Engineer: The target is an actinomycete protein annotated as carnitine 3-dehydrogenase / carnitine 3-dehydratase and 3-hydroxyacyl-CoA dehydrogenase / enoyl-CoA hydratase, possibly a single domain of it: MALKPYSTAVLDEWIDYNGHLSEAYYVLVFGFATDAAMEALGMGPAYREATSNSLYTVEAHVRYLDETGLGAELEVTTTVAGSGAKKLHLAHTMRVNGAVIATEEILGLHVNQETGKTLPFGQEILDGINVHRSDPPDWSGRSITC

The starting design is a 78-residue minibinder: HLRPVEREEVPPELRSPSPGVEATVRFVRRPDGTYAIVEVARRIGDDSPVYVVERVYRLDDDGRTLTLVEEHFYVEEN

Modelled complex:
């Protein structure tokens, strides 16, 4: 079952001196998409406050496929591409007008903030992950695996 | 092993990623509250050369604006 896309307009402050969305803001927008995915999987702010657990992004692999600029509407679709007992593999595809301009795959690690240690997902979280899990995009899995 | 290089020694498309580039990215939260984004970049489908770009940003209070604080370039040597 697919997660809802994350959408945002390109903001003025995200534009480099060449008039294009700068590299760091591709990554930041992917971070917003990860935040939206975590909330949909039951790991949003309320979960963090209740448990002190969070998904900690430990590595990402980004592909920059096309430029974009001010006035563009970014749409990021997210695939739950894989999971383990304490790991989550998300794959993000960023589009403008249906054309793919960047991709990201991330490895998330389930961590308790108070202890600094990893721990398995609880069953309710695992059930949500499994409901949303789907085949990885063809471009994913080259640098990140679960 | 990483050897420091000047910005001008890095191919232009790898200094500021452009279409046709892919990167492995790591996020490191520094003790001073800044973020280091370390990028190992190359052309898509090309195994070499490998350049590393380290950019340290501060995320502003609005949660949507990054301020570049440091920028360093390296080449990976075998």
């Amino acid at each position: 079952m697919a997660l809802k896309p994350y959408s945002t307009a390109v903001l003025d402050e995200w534009i480099d001196y060449n008039g294009h969305l700068s590299e760091a803001y591709y990554v930041l927008v992917f971070g917003f998409a990860t935040d939206a995915a975590m909330e949909a999987l039951g790991m949003g702010p309320a979960y963090r406050e209740a448990t002190s657990n969070s998904l900690y992004t430990v590595e990402a692999h980004v592909r920059y496929l096309d430029e974009t600029g001010l006035g563009a509407e970014l749409e990021v679709t997210t695939t739950v591409a894989g999971s383990g007992a304490k790991k989550l593999h998300l794959a993000h595809t960023m589009r403008v007008n249906g054309a793919v301009i960047a991709t990201e795959e991330i490895l998330g690690l389930h961590v308790n903030q108070e202890t600094g240690k990893t721990l398995p997902f609880g069953q309710e979280i695992l059930d949500g992950i499994n409901v949303h899990r789907s085949d990885p995009p063809d471009w994913s899995g080259r640098s990140i695996t679960c | 092993h990483l050897r420091p290089v000047e910005r001008e020694e890095v191919p232009p498309e790898l200094r500021s990623p452009s279409p046709g580039v892919e990167a492995t990215v790591r996020f490191v939260r520094r003790p001073d509250g800044t973020y280091a984004i370390v990028e190992v970049a190359r052309r898509i489908g090309d195994d070499s050369p490998v350049y590393v770009v380290e950019r340290v940003y501060r995320l502003d209070d609005d949660g949507r604006t990054l301020t570049l604080v440091e920028e360093h370039f390296y080449v990976e040597e075998n």

How does it sit?

Analyst: Every structure and outcome here is a computed prediction, untested by experiment. The binder's second strand pairs backbone to backbone with target A60, V62 and Y64. Binder R55 forms a salt bridge with target E23, while binder L66 rests against target helix residues A24, Y25 and L28. Mutations always refer to the binder, and each design is compared with the parent sequence, the best so far.

Engineer: Do A23V and R64K weaken or strengthen the grip?

Analyst: Neither, the predicted grip is essentially unchanged. V23 adds contact with target Y64, but binder G20 and V21 lose their backbone bonds to it. K64 keeps the backbone bond to target W14 and leaves target L11.

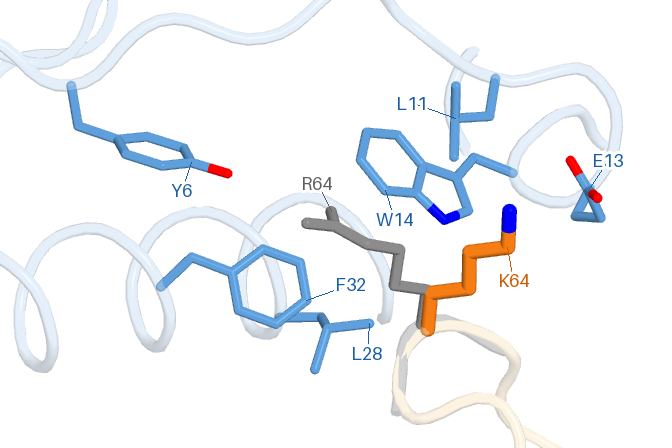
R64K near target L11, W14 and F32, with the old side chain gray, the new one orange and target residues blue. Here and below, any dashes link polar atoms that lie close in one sampled model; the discussion ignores those that don't recur across predictions.

Engineer: Do V25I and Y57F make a better or a worse binder?

Analyst: Neither; it is predicted to stay comparable. I25 keeps its backbone bond to target A60 and still touches target V62. F57 meets target A24 as tyrosine does, suggesting the hydroxyl is dispensable.

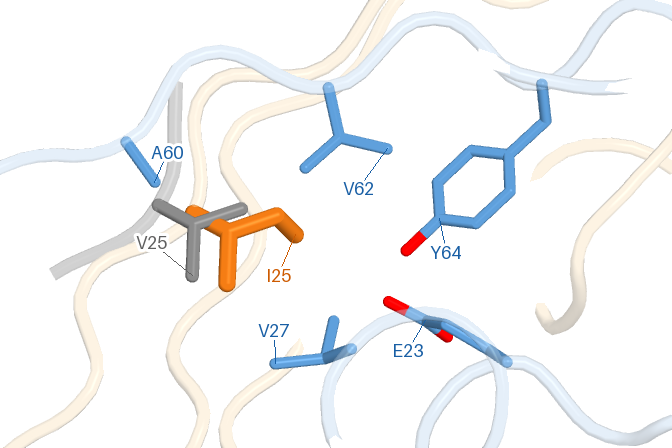
V25I beside target V27, A60 and V62.

Engineer: Would R64A and L66M hurt how it sticks?

Analyst: No, no real effect is expected. A64 loses target L11 but keeps the bond to target W14, which uses the binder's backbone. M66, hydrophobic like leucine, covers the same helix residues.

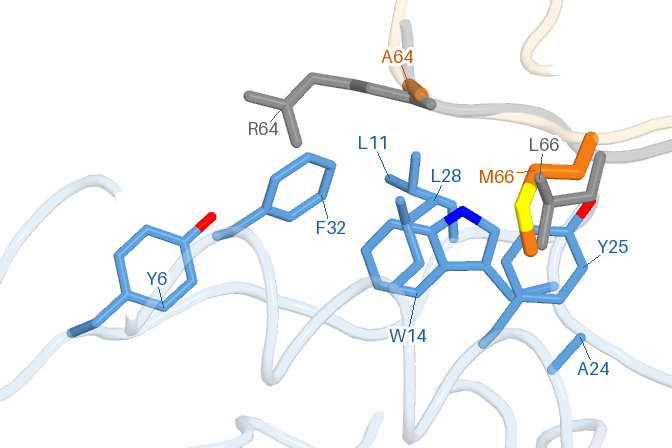
L66M and R64A near target W14, A24, Y25 and L28.

Engineer: With E39S and R55V, would binding suffer?

Analyst: No, it is predicted to hold steady, though the pose is uncertain. In the parent sequence, target E23 faces both the like-charged binder E39 and the attractive R55. Removing both might balance out, but there are no reliable new contacts to check.

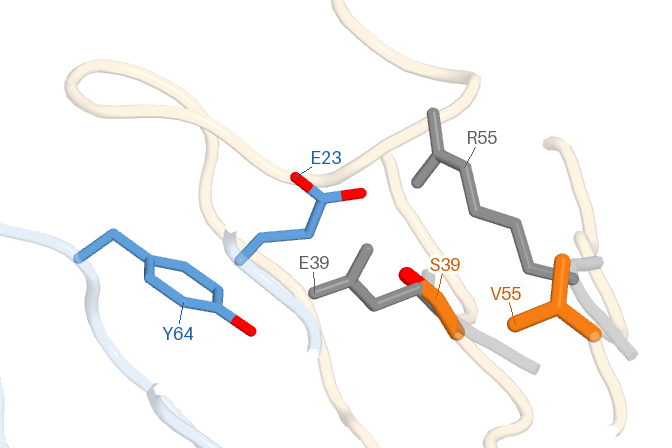
E39S and R55V near target E23 and Y64.

Engineer: Does L66P weaken or strengthen the grip?

Analyst: It weakens the predicted grip, and no dependable pose emerges. Leucine lies against the target helix, its backbone bonded to target Y25. Proline lacks an amide hydrogen and fits strands poorly, so it may disrupt an arrangement that methionine preserves.

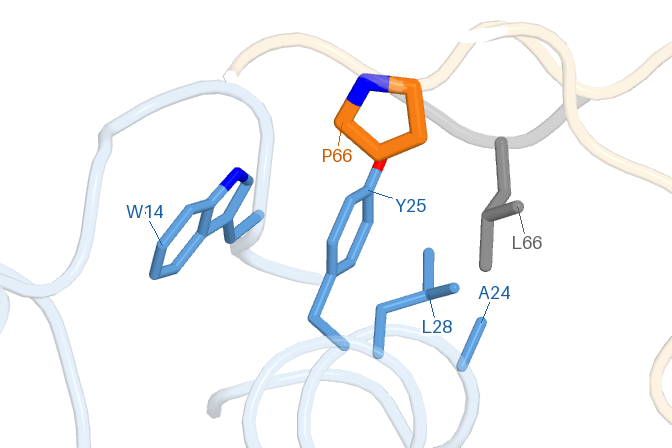
L66P beside target A24, Y25 and L28.

Engineer: Is the binder better or worse with P17N and G20N?

Analyst: Comparable, as modelled. N17 keeps target E23 and Y64, reaches target Y26 and bonds to the backbone of target L21. N20, however, loses glycine's backbone bond to target Y64, so gains and losses may cancel.

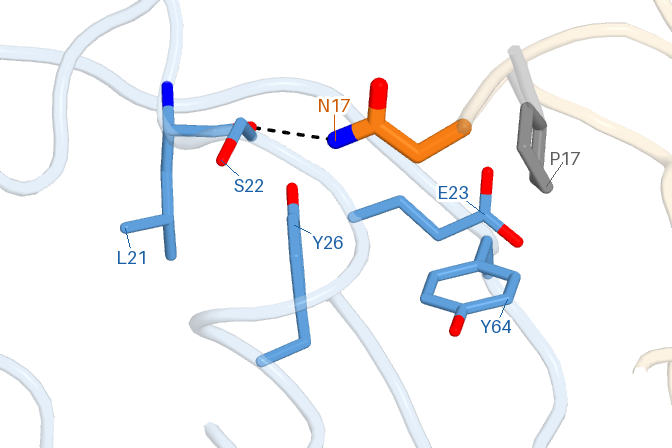
P17N among target L21, E23, Y26 and Y64.

Engineer: Would P17A and T65I hurt how it sticks?

Analyst: No, they are predicted to help greatly, and this design becomes the parent sequence. A17 adds a backbone bond to target E23, plausibly through the amide hydrogen proline lacks, and touches target Y26. I65 lies against target E13, as threonine does. These loop mutations arrive together, so neither takes sole credit.

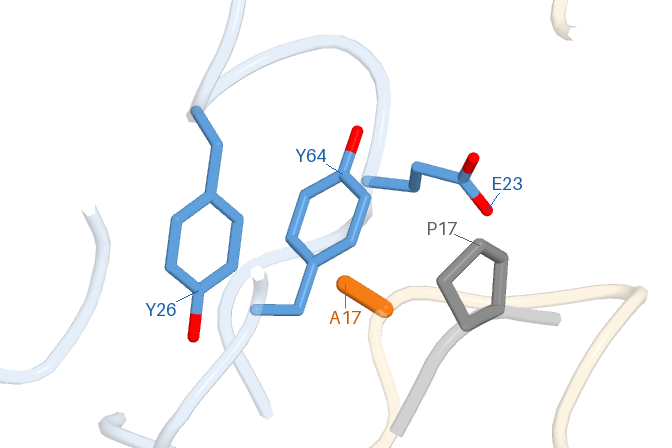
P17A beside target E23, Y26 and Y64.

Engineer: If A41R and R64M were made, would binding suffer?

Analyst: No, predicted binding improves greatly, and both join the parent sequence. On the third strand, A41 has no steady partner, whereas R41 forms a salt bridge with target E23. M64 keeps its backbone bond and settles against target W14 and F32, aromatic rings that suit a flexible, nonpolar side chain.

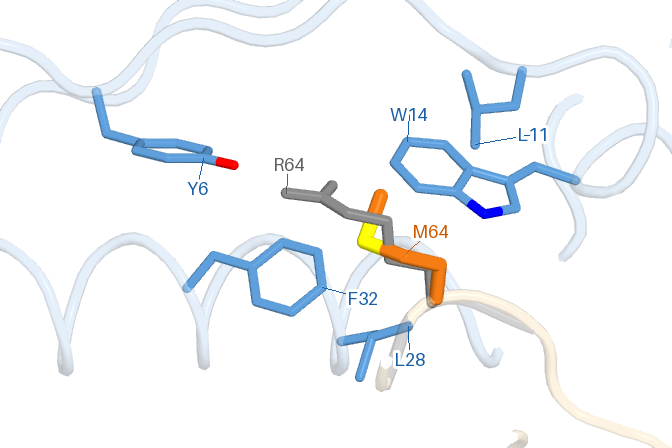
R64M near target L11, W14 and F32.

Engineer: What do P19N and V21D do to the grip?

Analyst: They weaken it sharply in the prediction. N19 trades proline's contact with target loop residues L65, D66 and E67 for a hydrogen bond to the E67 backbone. D21 stays paired with target Y64 but loses valine's packing there. Polar groups seem poor substitutes, though either mutation could be responsible.

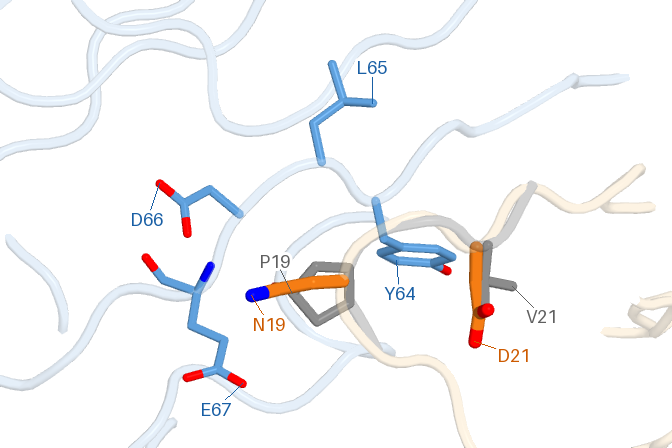
P19N and V21D along target Y64, L65, D66 and E67.

Engineer: Does E22N make a better or a worse binder?

Analyst: A far worse one, by prediction. Binder E22 hydrogen-bonds to target H61 and lies against target R63. Shorter, uncharged asparagine may serve that site poorly, but its pose is too uncertain to tell.

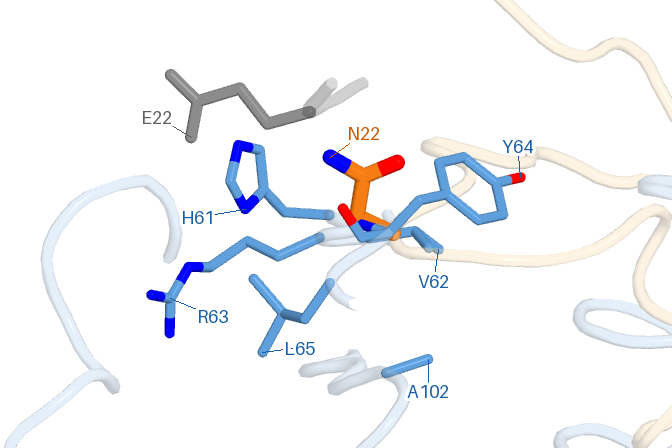
E22N laid onto the earlier design's pose, near target H61 and R63.

Engineer: Would S18H and V25H hurt how it sticks?

Analyst: Yes, they are predicted to hurt badly. Binder position 18 only grazes the target either way. H25 keeps valine's contacts, reaches target V27 and hydrogen-bonds to target E104. Those gains don't explain the loss; perhaps a bulky polar ring fits poorly beside nonpolar target A60 and V62.

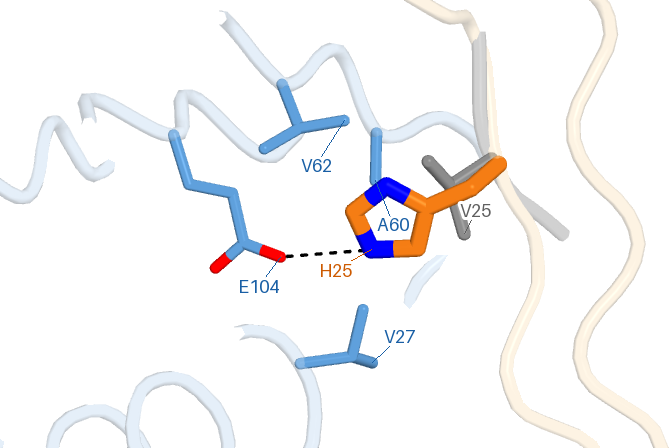
V25H among target V27, A60, V62 and E104.

Engineer: With V25M, would binding suffer?

Analyst: Yes, predicted binding suffers greatly. M25 keeps target A60 and V62 and adds V27, while binder E39 loses its hydrogen bond to target Y64. Since isoleucine is tolerated in an earlier design, this position may prefer a beta-branched side chain, which favors strand geometry.

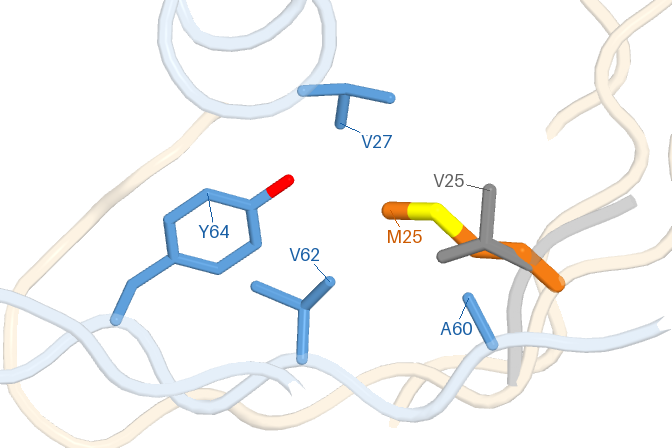
V25M beside target V27, A60, V62 and Y64.

Engineer: Does M64R weaken or strengthen the grip?

Analyst: It greatly weakens the modelled grip. Arginine touches target F32 and keeps the backbone bond to target W14, but no longer nestles against that tryptophan. This reversal isolates methionine's contribution, probably hydrophobic packing.

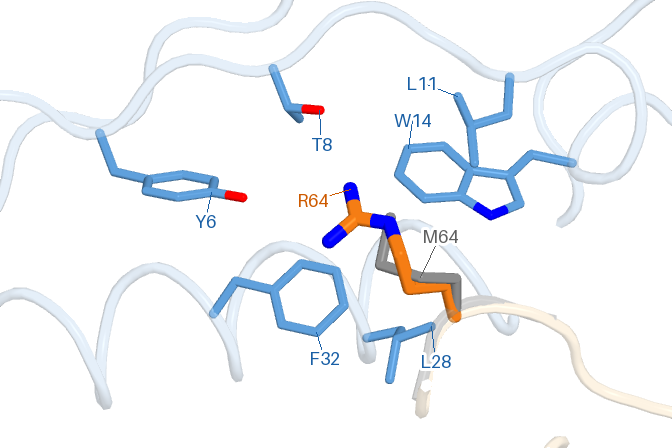
M64R near target L11, W14 and F32.

Engineer: Is the binder better or worse with R29P?

Analyst: Better, as predicted, and the mutation enters the parent sequence. Neither residue at this second-strand position steadily touches the target, so contacts don't explain it. Proline might stiffen the binder locally.

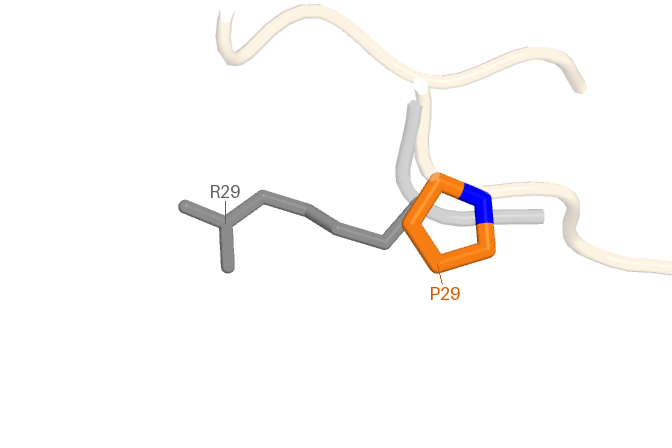
R29P, with no target residue close enough to be drawn.

Engineer: Would I65V hurt how it sticks?

Analyst: No real effect is predicted, and the parent sequence keeps I65. Both side chains meet target E13, so isoleucine's extra carbon seems to matter little.

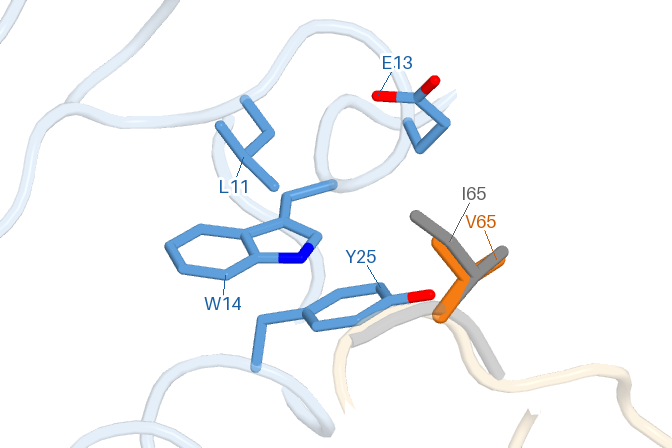
I65V near target E13 and W14.

Engineer: If S16V and E22N were made, would binding suffer?

Analyst: Yes, heavily, by prediction. Binder position 16 just brushes target E23 either way. N22 loses the bond to target H61 and only skims V62 and R63, while binder P19 and I44 also lose contacts. That fits the result for E22N alone.

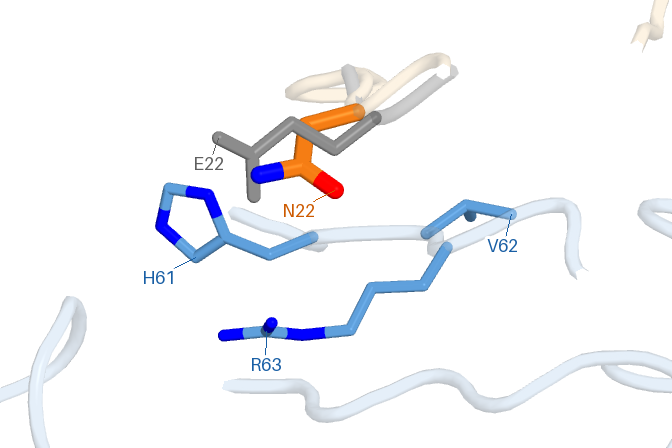
E22N beside target H61, V62 and R63.

Engineer: Do E39F and M64R weaken or strengthen the grip?

Analyst: They weaken the computed grip severely. F39 gives up the hydrogen bond to target Y64 for contact with target E23, A24 and V27, and binder A17 loses its bond to E23. R64 loses the packing against target W14 and F32. M64R is harmful alone, so phenylalanine's share is unclear.

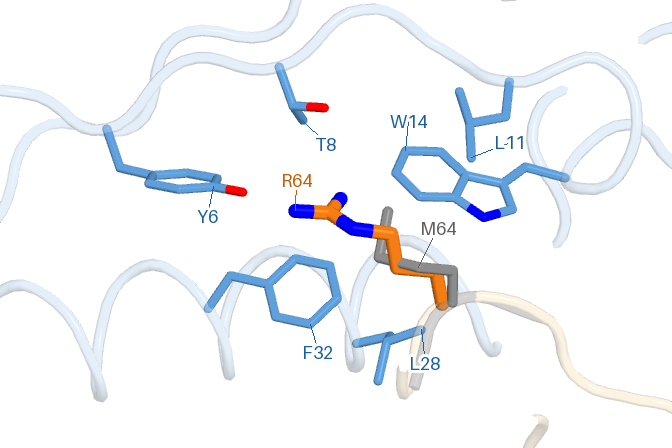
M64R near target W14, L28 and F32.

Engineer: Which design is best overall?

Analyst: The one carrying P17A, R29P, A41R, R64M and T65I, predicted to bind far better than the start, with a confidently modelled interface: HLRPVEREEVPPELRSASPGVEATVRFVPRPDGTYAIVEVRRRIGDDSPVYVVERVYRLDDDGMILTLVEEHFYVEEN

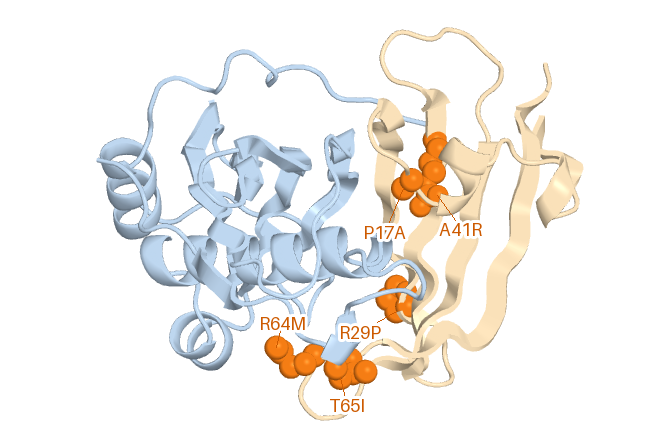
The final complex, with the target pale blue, the binder pale orange and side chains that differ from the start as orange spheres.

Engineer: What does this target want from a binder?

Analyst: The predictions favor a strand paired with target A60, V62 and Y64, carrying a beta-branched hydrophobic residue at binder position 25 and glutamate at 22 to reach target H61 and R63. They favor methionine at binder 64 against target W14 and F32, and leucine or methionine at 66 against the target helix. Proline at binder 29 helps without steady contact.

With support only from paired mutations, they also favor binder A17 and R41 around target E23, nonpolar P19 and V21 along target residues 64 to 67, and isoleucine at binder 65, where valine does about as well.

On the binder, they argue against proline at 66, asparagine at 22, methionine and probably histidine at 25, arginine at 64, and making 19 and 21 polar together. Added contacts alone do not ensure better predicted binding.